Designing a Minibinder Against a Bacillaceae NIPSNAP Family Protein

How can a small protein grip a surface that mixes charged, aromatic and oily groups? The site on this NIPSNAP family protein from Bacillaceae is mostly helical, with lysine, arginine and glutamate beside tryptophan, phenylalanine and isoleucine. A binder must cover nonpolar surface while compensating the polar groups it takes out of water. All structures here are modeled, so every effect on binding is a prediction rather than a measurement.

Target sequence: MIYELREYVASEDKVEALHKRFKDSTLPIFEKHHIVVKGFWTDHQNPGKLVYLCQFNSIEEQKAAWRSFGSDPEWIKIKQVSEANGSLVTSMTSTLLDPVDYTPQP

Starting binder, 86 residues: GSSEFESFLETLQMYRSNPGMSASKKDQIDNALRQIAELEARYERRRRRRRRRSSSSSSSSSGDEEALEVLEEAEELFDNLMQRFF

The predicted pose of the binder on its target:
């Protein structure tokens, strides 16, 4: 089991557009490609910063999932159309995380 | 095989044509396109050399391992970009 924390900084005046793309397109397409999202947040003091946590069975499955998602013509077209006037994201970071055995259970 | 290389190249070309793609990201895509195309040519040369050996003498397994290594290198280049474009 491996986790991936992704942090996105939205482009100027594109915060709402970025959230709309995630809600309407990105998250449904994640489901198609077995990208399991455990949580989805904004930074309380910086609402232009979007943070979400993915879960994968292994690093090999994480690579395969992003490969299949990134190769999906549906996603490629949505990204192209939504970014006709520039990227929605100015920067992105990704952190791979190993679970610890003391995490509280739900 | 060679269909994986074609898929990688086609996908990268679609991203390269995205109007929101920065000059820096286009440069990264152009570098990957060149490297993957070179790897595809190397993969095909190793496959042709293996076919010639099979028609005149022995072992195909060594050539298969060499071709697989070339494909894995292309996969790593492609995957590195797929990690960063979303």
């Amino acid at each position: 089991m491996i986790y991936e924390l992704r942090e996105y900084v939205a482009s100027e005046d594109k915060v709402e557009a970025l959230h709309k793309r995630f809600k309407d397109s990105t998250l449904p397409i994640f489901e198609k490609h077995h990208i399991v999202v455990k949580g989805f947040w904004t930074d309380h003091q910086n609402p232009g910063k979007l943070v979400y946590l993915c879960q994968f069975n292994s690093i090999e499955e994480q690579k395969a999932a992003w490969r299949s998602f990134g190769s999906d013509p549906e996603w490629i077209k949505i990204k192209q159309v939504s970014e006709a006037n520039g990227s929605l994201v100015t920067s992105m970071t990704s952190t791979l995380l190993d679970p610890v055995d003391y995490t509280p259970q739900p | 095989g060679s269909s994986e290389f074609e898929s990688f190249l086609e996908t990268l070309q679609m991203y390269r044509s995205n109007p929101g793609m920065s000059a820096s990201k286009k440069d990264q895509i152009d570098n990957a396109l060149r490297q993957i195309a070179e790897l595809e040519a190397r993969y095909e040369r190793r496959r042709r050399r293996r076919r010639r050996r099979s028609s005149s003498s022995s072992s195909s397994s060594s050539g298969d391992e060499e071709a697989l290594e070339v494909l894995e290198e292309a996969e790593e280049l492609f995957d590195n970009l797929m990690q960063r474009f979303f």

The binder meets the target through helix 1, the loop after it, and helix 3 with its final residue. Every edit is to the binder, and each mutant is compared with the baseline, the best design so far.

1. What happens with E to Q at position 75, in helix 3? The calculation favors it. The glutamate packs against the target's R67 and forms a salt bridge; glutamine keeps only the packing. The binder's D79, already paired with R67, now packs against it too. Perhaps one acidic partner is enough for this arginine. The mutant becomes the baseline.

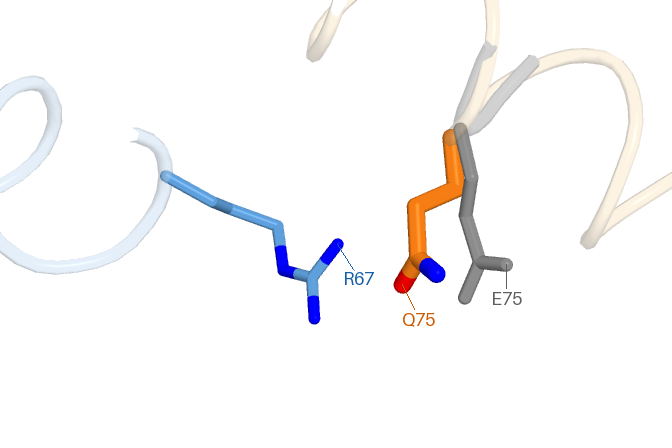
E to Q at position 75 is shown with target R67, the old side chain in gray, the new one in orange and the target in blue. Dashes in these pictures mark polar contacts in a single prediction; the text goes by what most predictions agree on, which may be fewer bonds.

2. How about F to L at position 8, in helix 1, with N to R at position 18, in the loop? Predicted binding is sharply reduced. In the baseline, F8 grazes the target's R67 and N18 hydrogen-bonds to its E83. The mutant cannot be placed reliably, so there are no new contacts to read, and either edit could be responsible.

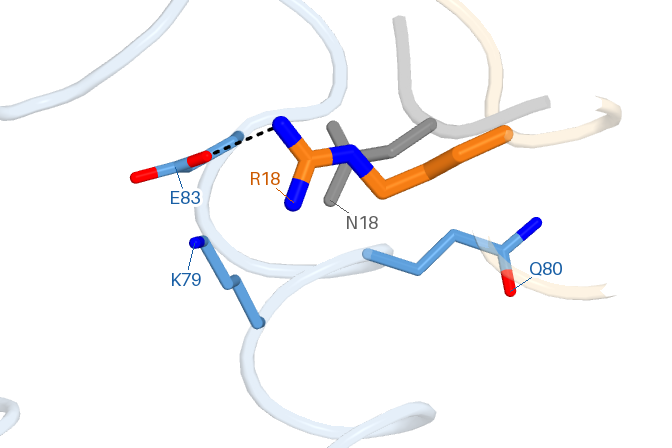
N to R at position 18 is shown with target K79, Q80 and E83.

3. What does T to V at position 11, in helix 1, do? Predicted binding is essentially unchanged. Threonine only brushes the target's G70, S71 and I76. Valine, with a methyl in place of the hydroxyl, packs against S71 and I76, while the binder's D79 loses its packing on R67. These changes may cancel, and the baseline stands.

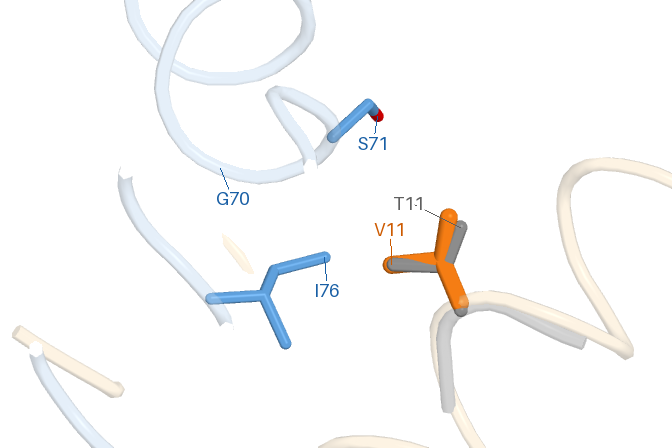
T to V at position 11 is shown with target G70, S71 and I76.

4. And G to N at position 20, in the loop? This mutant scores below the baseline. Glycine makes a backbone-to-backbone hydrogen bond with the target's E83; asparagine instead packs on A84 and bonds to its backbone. Some packing appears elsewhere, but the binder's Y15, P19 and D79 each lose some. Glycine's conformational freedom may be what lets the loop sit well.

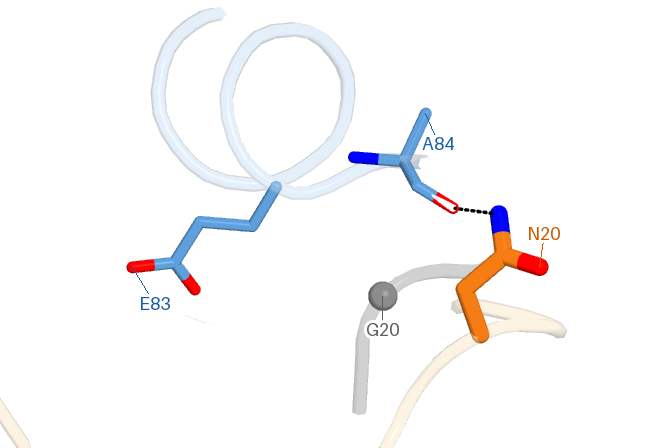
G to N at position 20 is shown with target E83 and A84, the old binder superimposed on the new pose.

5. What follows from D to N at position 79 and M to N at position 82, both in helix 3? The calculation strongly disfavors the pair, and no dependable model of the complex emerges. In the baseline, D79 forms a salt bridge with the target's R67, and M82 lies against R67 and G70. Losing the charge, the long nonpolar side chain, or both could explain the drop.

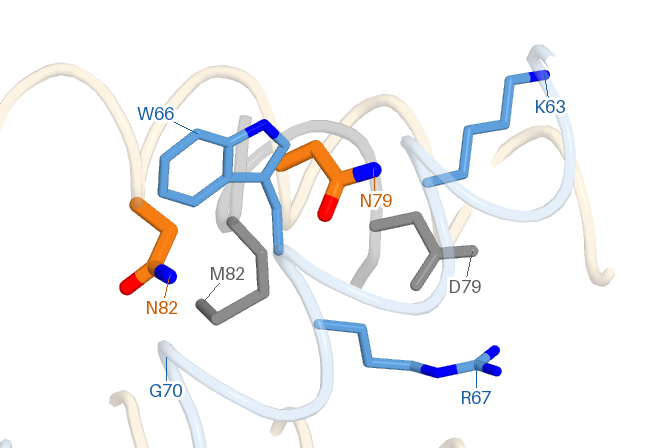
D to N at position 79 and M to N at position 82 are shown with target K63, W66, R67 and G70.

6. What about E to R at position 72, in helix 3, with F to N at position 86, the last residue? Predicted binding is improved. Position 72 makes no lasting contact either way. Asparagine 86 keeps the backbone hydrogen bonds to the target's R6 and Y8 and the packing on W66 and F69. It gives up packing on G70 and W75 but hydrogen-bonds to W75, and the binder's Q83 gains packing on W66. A small amide may suit this aromatic pocket's polar group, although neither edit is tested alone. Both enter the baseline.

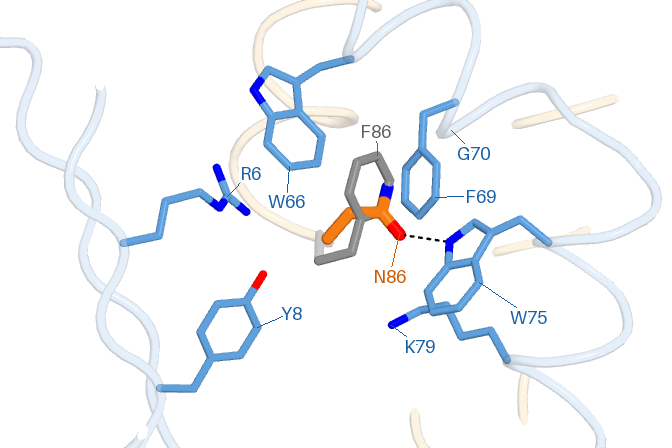
F to N at position 86 is shown with target R6, Y8, W66, F69, G70, W75 and K79.

7. How does T to V at position 11 fare alongside A to R at position 23, in helix 2? The mutant scores level with the baseline. Valine turns a glancing contact into packing on the target's S71, while neither residue at 23 engages the target steadily. Neither edit is kept.

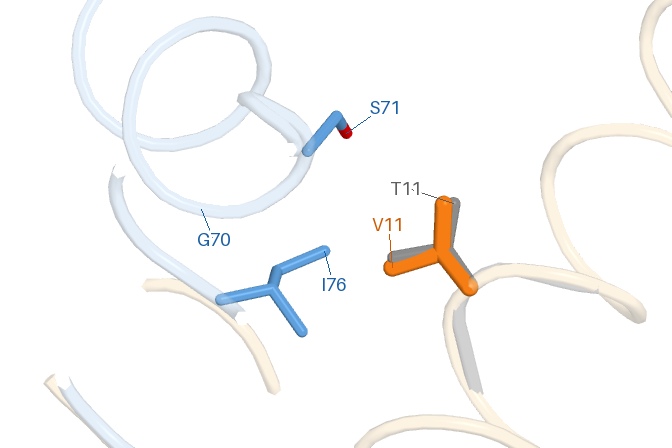
T to V at position 11 is shown with target G70, S71 and I76.

8. What if we combine G to L at position 20 with Q to E at position 75? The calculation disfavors this. Leucine packs on the target's A84 but lacks glycine's backbone bond to E83. The binder's N18 also lets go of E83, P19 of A84, and N86 of W66. Glutamate 75 restores the salt bridge to R67. Mutants 1 and 4 suggest that both edits may contribute to the loss.

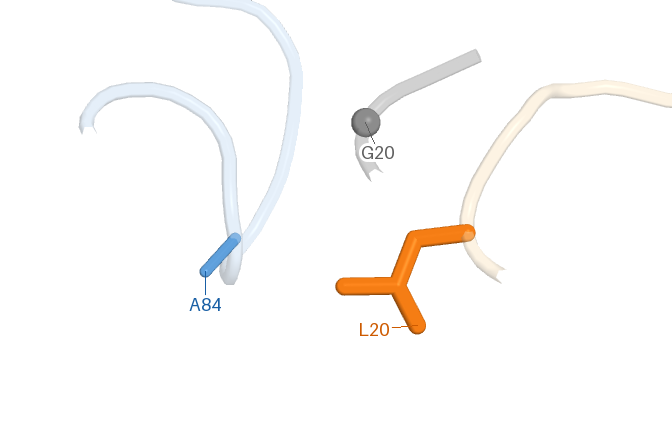
G to L at position 20 is shown with target A84, the old binder superimposed on the new pose.

9. Where do M to Q at position 82 and N to V at position 86 take us? Far below the baseline in the calculation. Glutamine trades methionine's packing on the target's R67 and G70 for a hydrogen bond to the backbone of W66. Valine still packs on W66 and F69 and keeps the backbone bond to Y8, but loses the bonds to R6 and W75. Both swaps plausibly misplace polarity, though their effects cannot be separated.

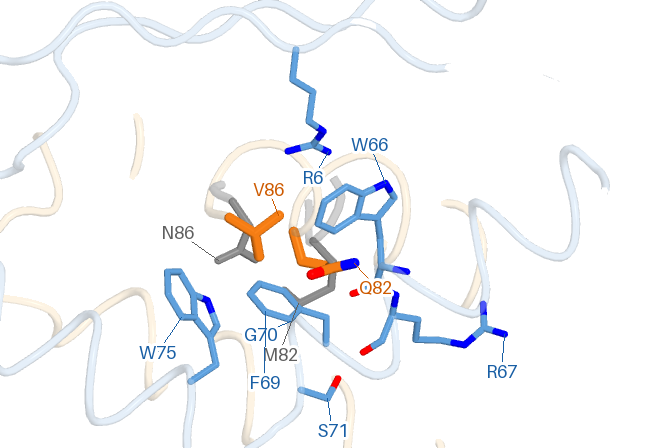
M to Q at position 82 and N to V at position 86 are shown with target R6, W66, R67, F69, G70, S71 and W75.

10. What comes of D to R at position 27, in helix 2? Predicted binding stays about the same. Neither side chain has a steady target contact, which probably explains why the charge reversal matters so little. The baseline stands.

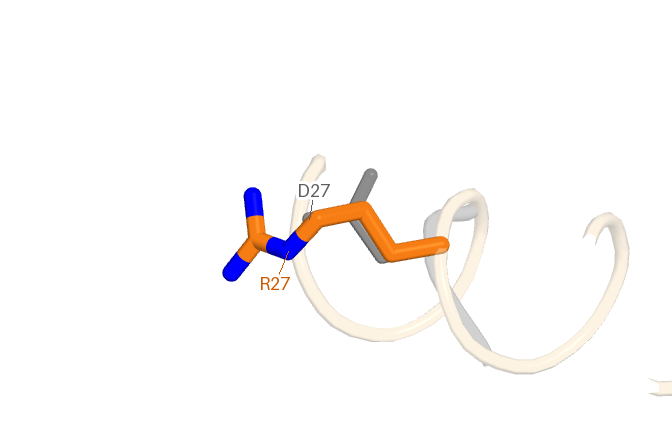
D to R at position 27 is shown, with no target residue near enough to draw.

11. How about Y to I at position 15, in helix 1, with D to A at position 79? Predicted binding is greatly reduced. Tyrosine packs on the target's G70, I76 and K79 and hydrogen-bonds to the G70 backbone; isoleucine reaches only I76. Alanine packs on K63 and R67 but cannot form the salt bridge. Despite new packing elsewhere, the binder's loop loses its bonds to E83 and its contact with A84. Two anchors seem to go at once, so neither edit can take all the blame.

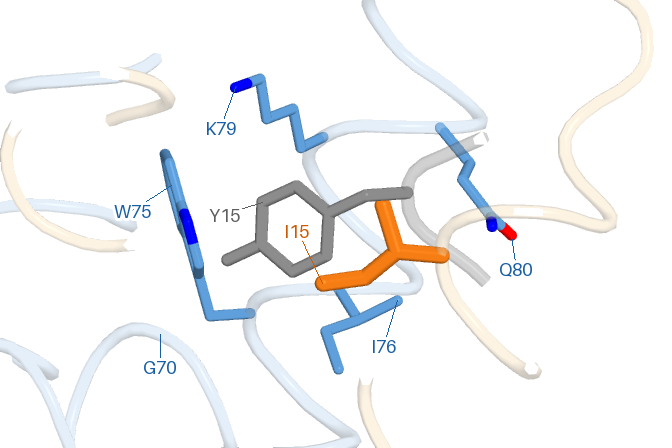
Y to I at position 15 is shown with target G70, W75, I76, K79 and Q80.

12. What does L to F at position 71, in helix 3, bring? The calculation has no real preference. Neither residue stays in contact with the target, and a new hydrogen bond from the binder's Q75 to the target's R67 brings no evident gain. The edit is set aside.

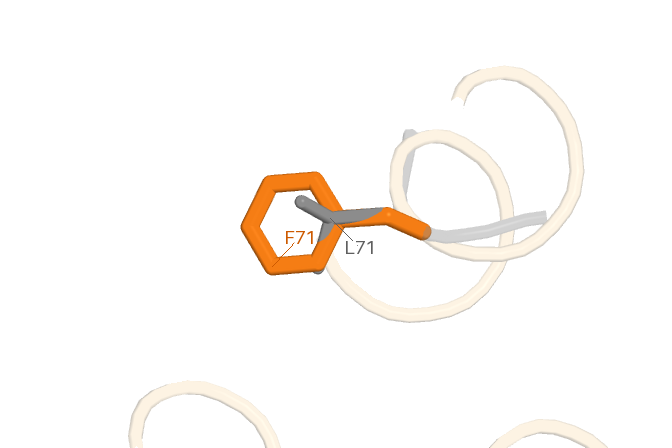
L to F at position 71 is shown, with no target residue near enough to draw.

13. What happens with F to Y at position 78 and F to Y at position 85, both in helix 3? Predicted binding barely moves. Residue 78 still packs on the target's R67 and adds a hydrogen bond to S71, while 85 keeps its backbone bond to K79. The new bond may merely replace one with water. The baseline is retained.

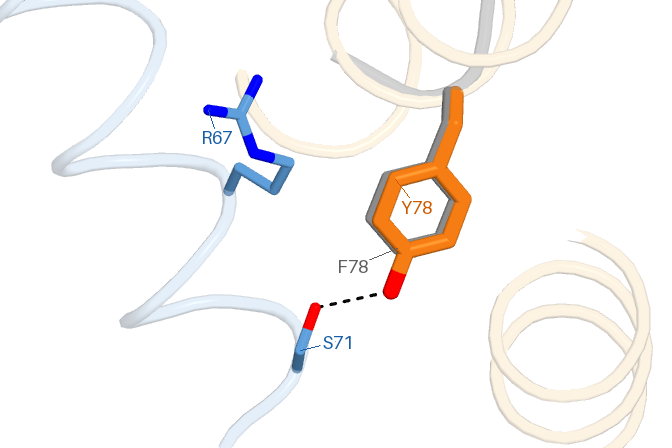
F to Y at position 78 is shown with target R67 and S71.

14. And E to K at position 44, in helix 2? This mutant scores about even with the baseline and is not kept. The position has no persistent target contact with either charge, so it presumably has little influence.

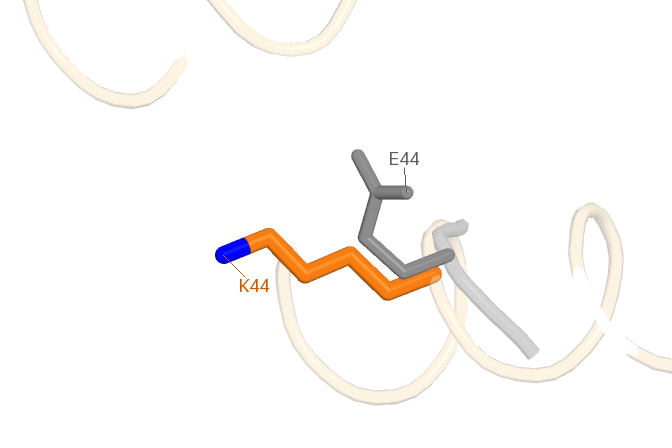
E to K at position 44 is shown, with no target residue near enough to draw.

15. What results from F to R at position 78 with N to H at position 86? The pair is heavily disfavored by the calculation, which finds no trustworthy pose. Arginine would put a positive charge where phenylalanine packs on the target's R67, and histidine may not reproduce asparagine's bond to W75. Size alone is an unlikely explanation at 86, since phenylalanine fits there. The cause remains unresolved.

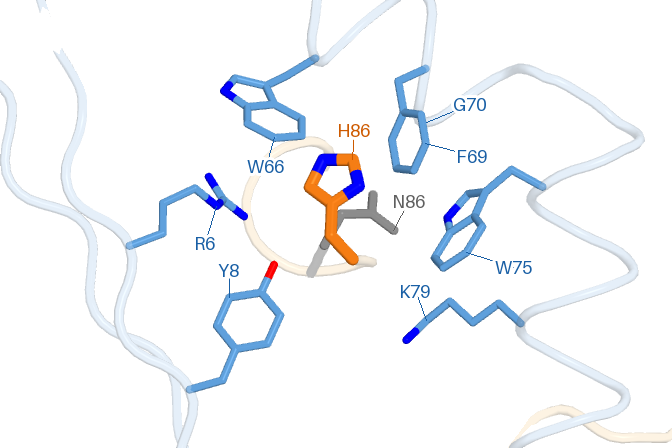
N to H at position 86 is shown with target R6, Y8, W66, F69, G70, W75 and K79.

16. How does T to V at position 11 do with N to D at position 18? Predicted binding is effectively unchanged. Valine again packs on the target's S71. Aspartate keeps asparagine's packing on Q80 and gains a salt bridge to K79, but replaces the hydrogen bond to E83 with a close approach of like charges. The binder's F85 also loses its backbone bond to K79. Gains and losses may balance, and the baseline stands.

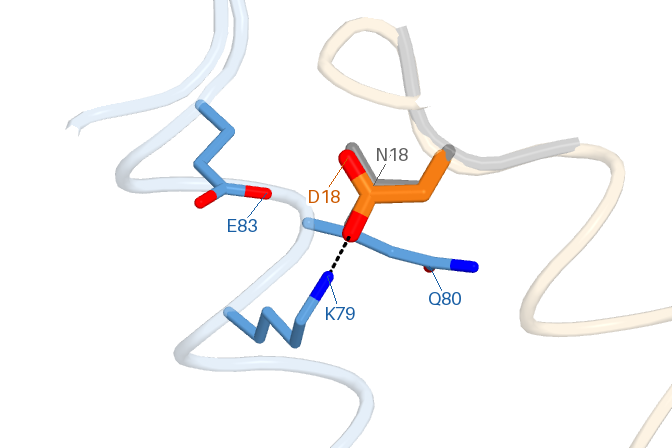
N to D at position 18 is shown with target K79, Q80 and E83.

The best design overall is mutant 6, which scores above the start and has a confidently modeled interface. It carries E to R at position 72, E to Q at position 75 and F to N at position 86.

Final binder: GSSEFESFLETLQMYRSNPGMSASKKDQIDNALRQIAELEARYERRRRRRRRRSSSSSSSSSGDEEALEVLREAQELFDNLMQRFN

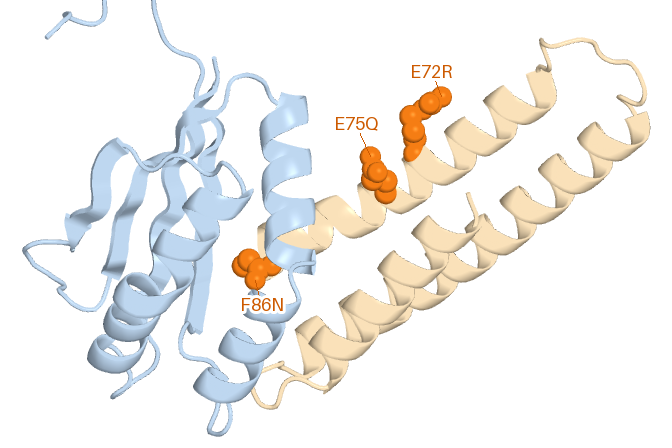
The final complex is shown with the target in pale blue, the binder in pale orange and the side chains that differ from the start as orange spheres.

So what does this target want? Around its R67, the predictions favor a neutral amide at binder position 75, an aromatic ring at 78, an acid at 79 and a long nonpolar side chain at 82. They also favor tyrosine at 15, lying across the target's G70, I76 and K79, and glycine at 20, bonded to the E83 backbone. At 86 they lean toward a small amide that can bond to the target's W75. Only the preferences at 20 and 75 rest on single edits; the others come from pairs.

The predictions argue against replacing G20 or restoring the acid at 75. More tentatively, they warn against removing the charge at 79, polar residues at 82, isoleucine at 15, arginine at 18 or 78, and valine or histidine at 86. The edits tried at 11, 23, 27, 44, 71 and 85 make little computed difference.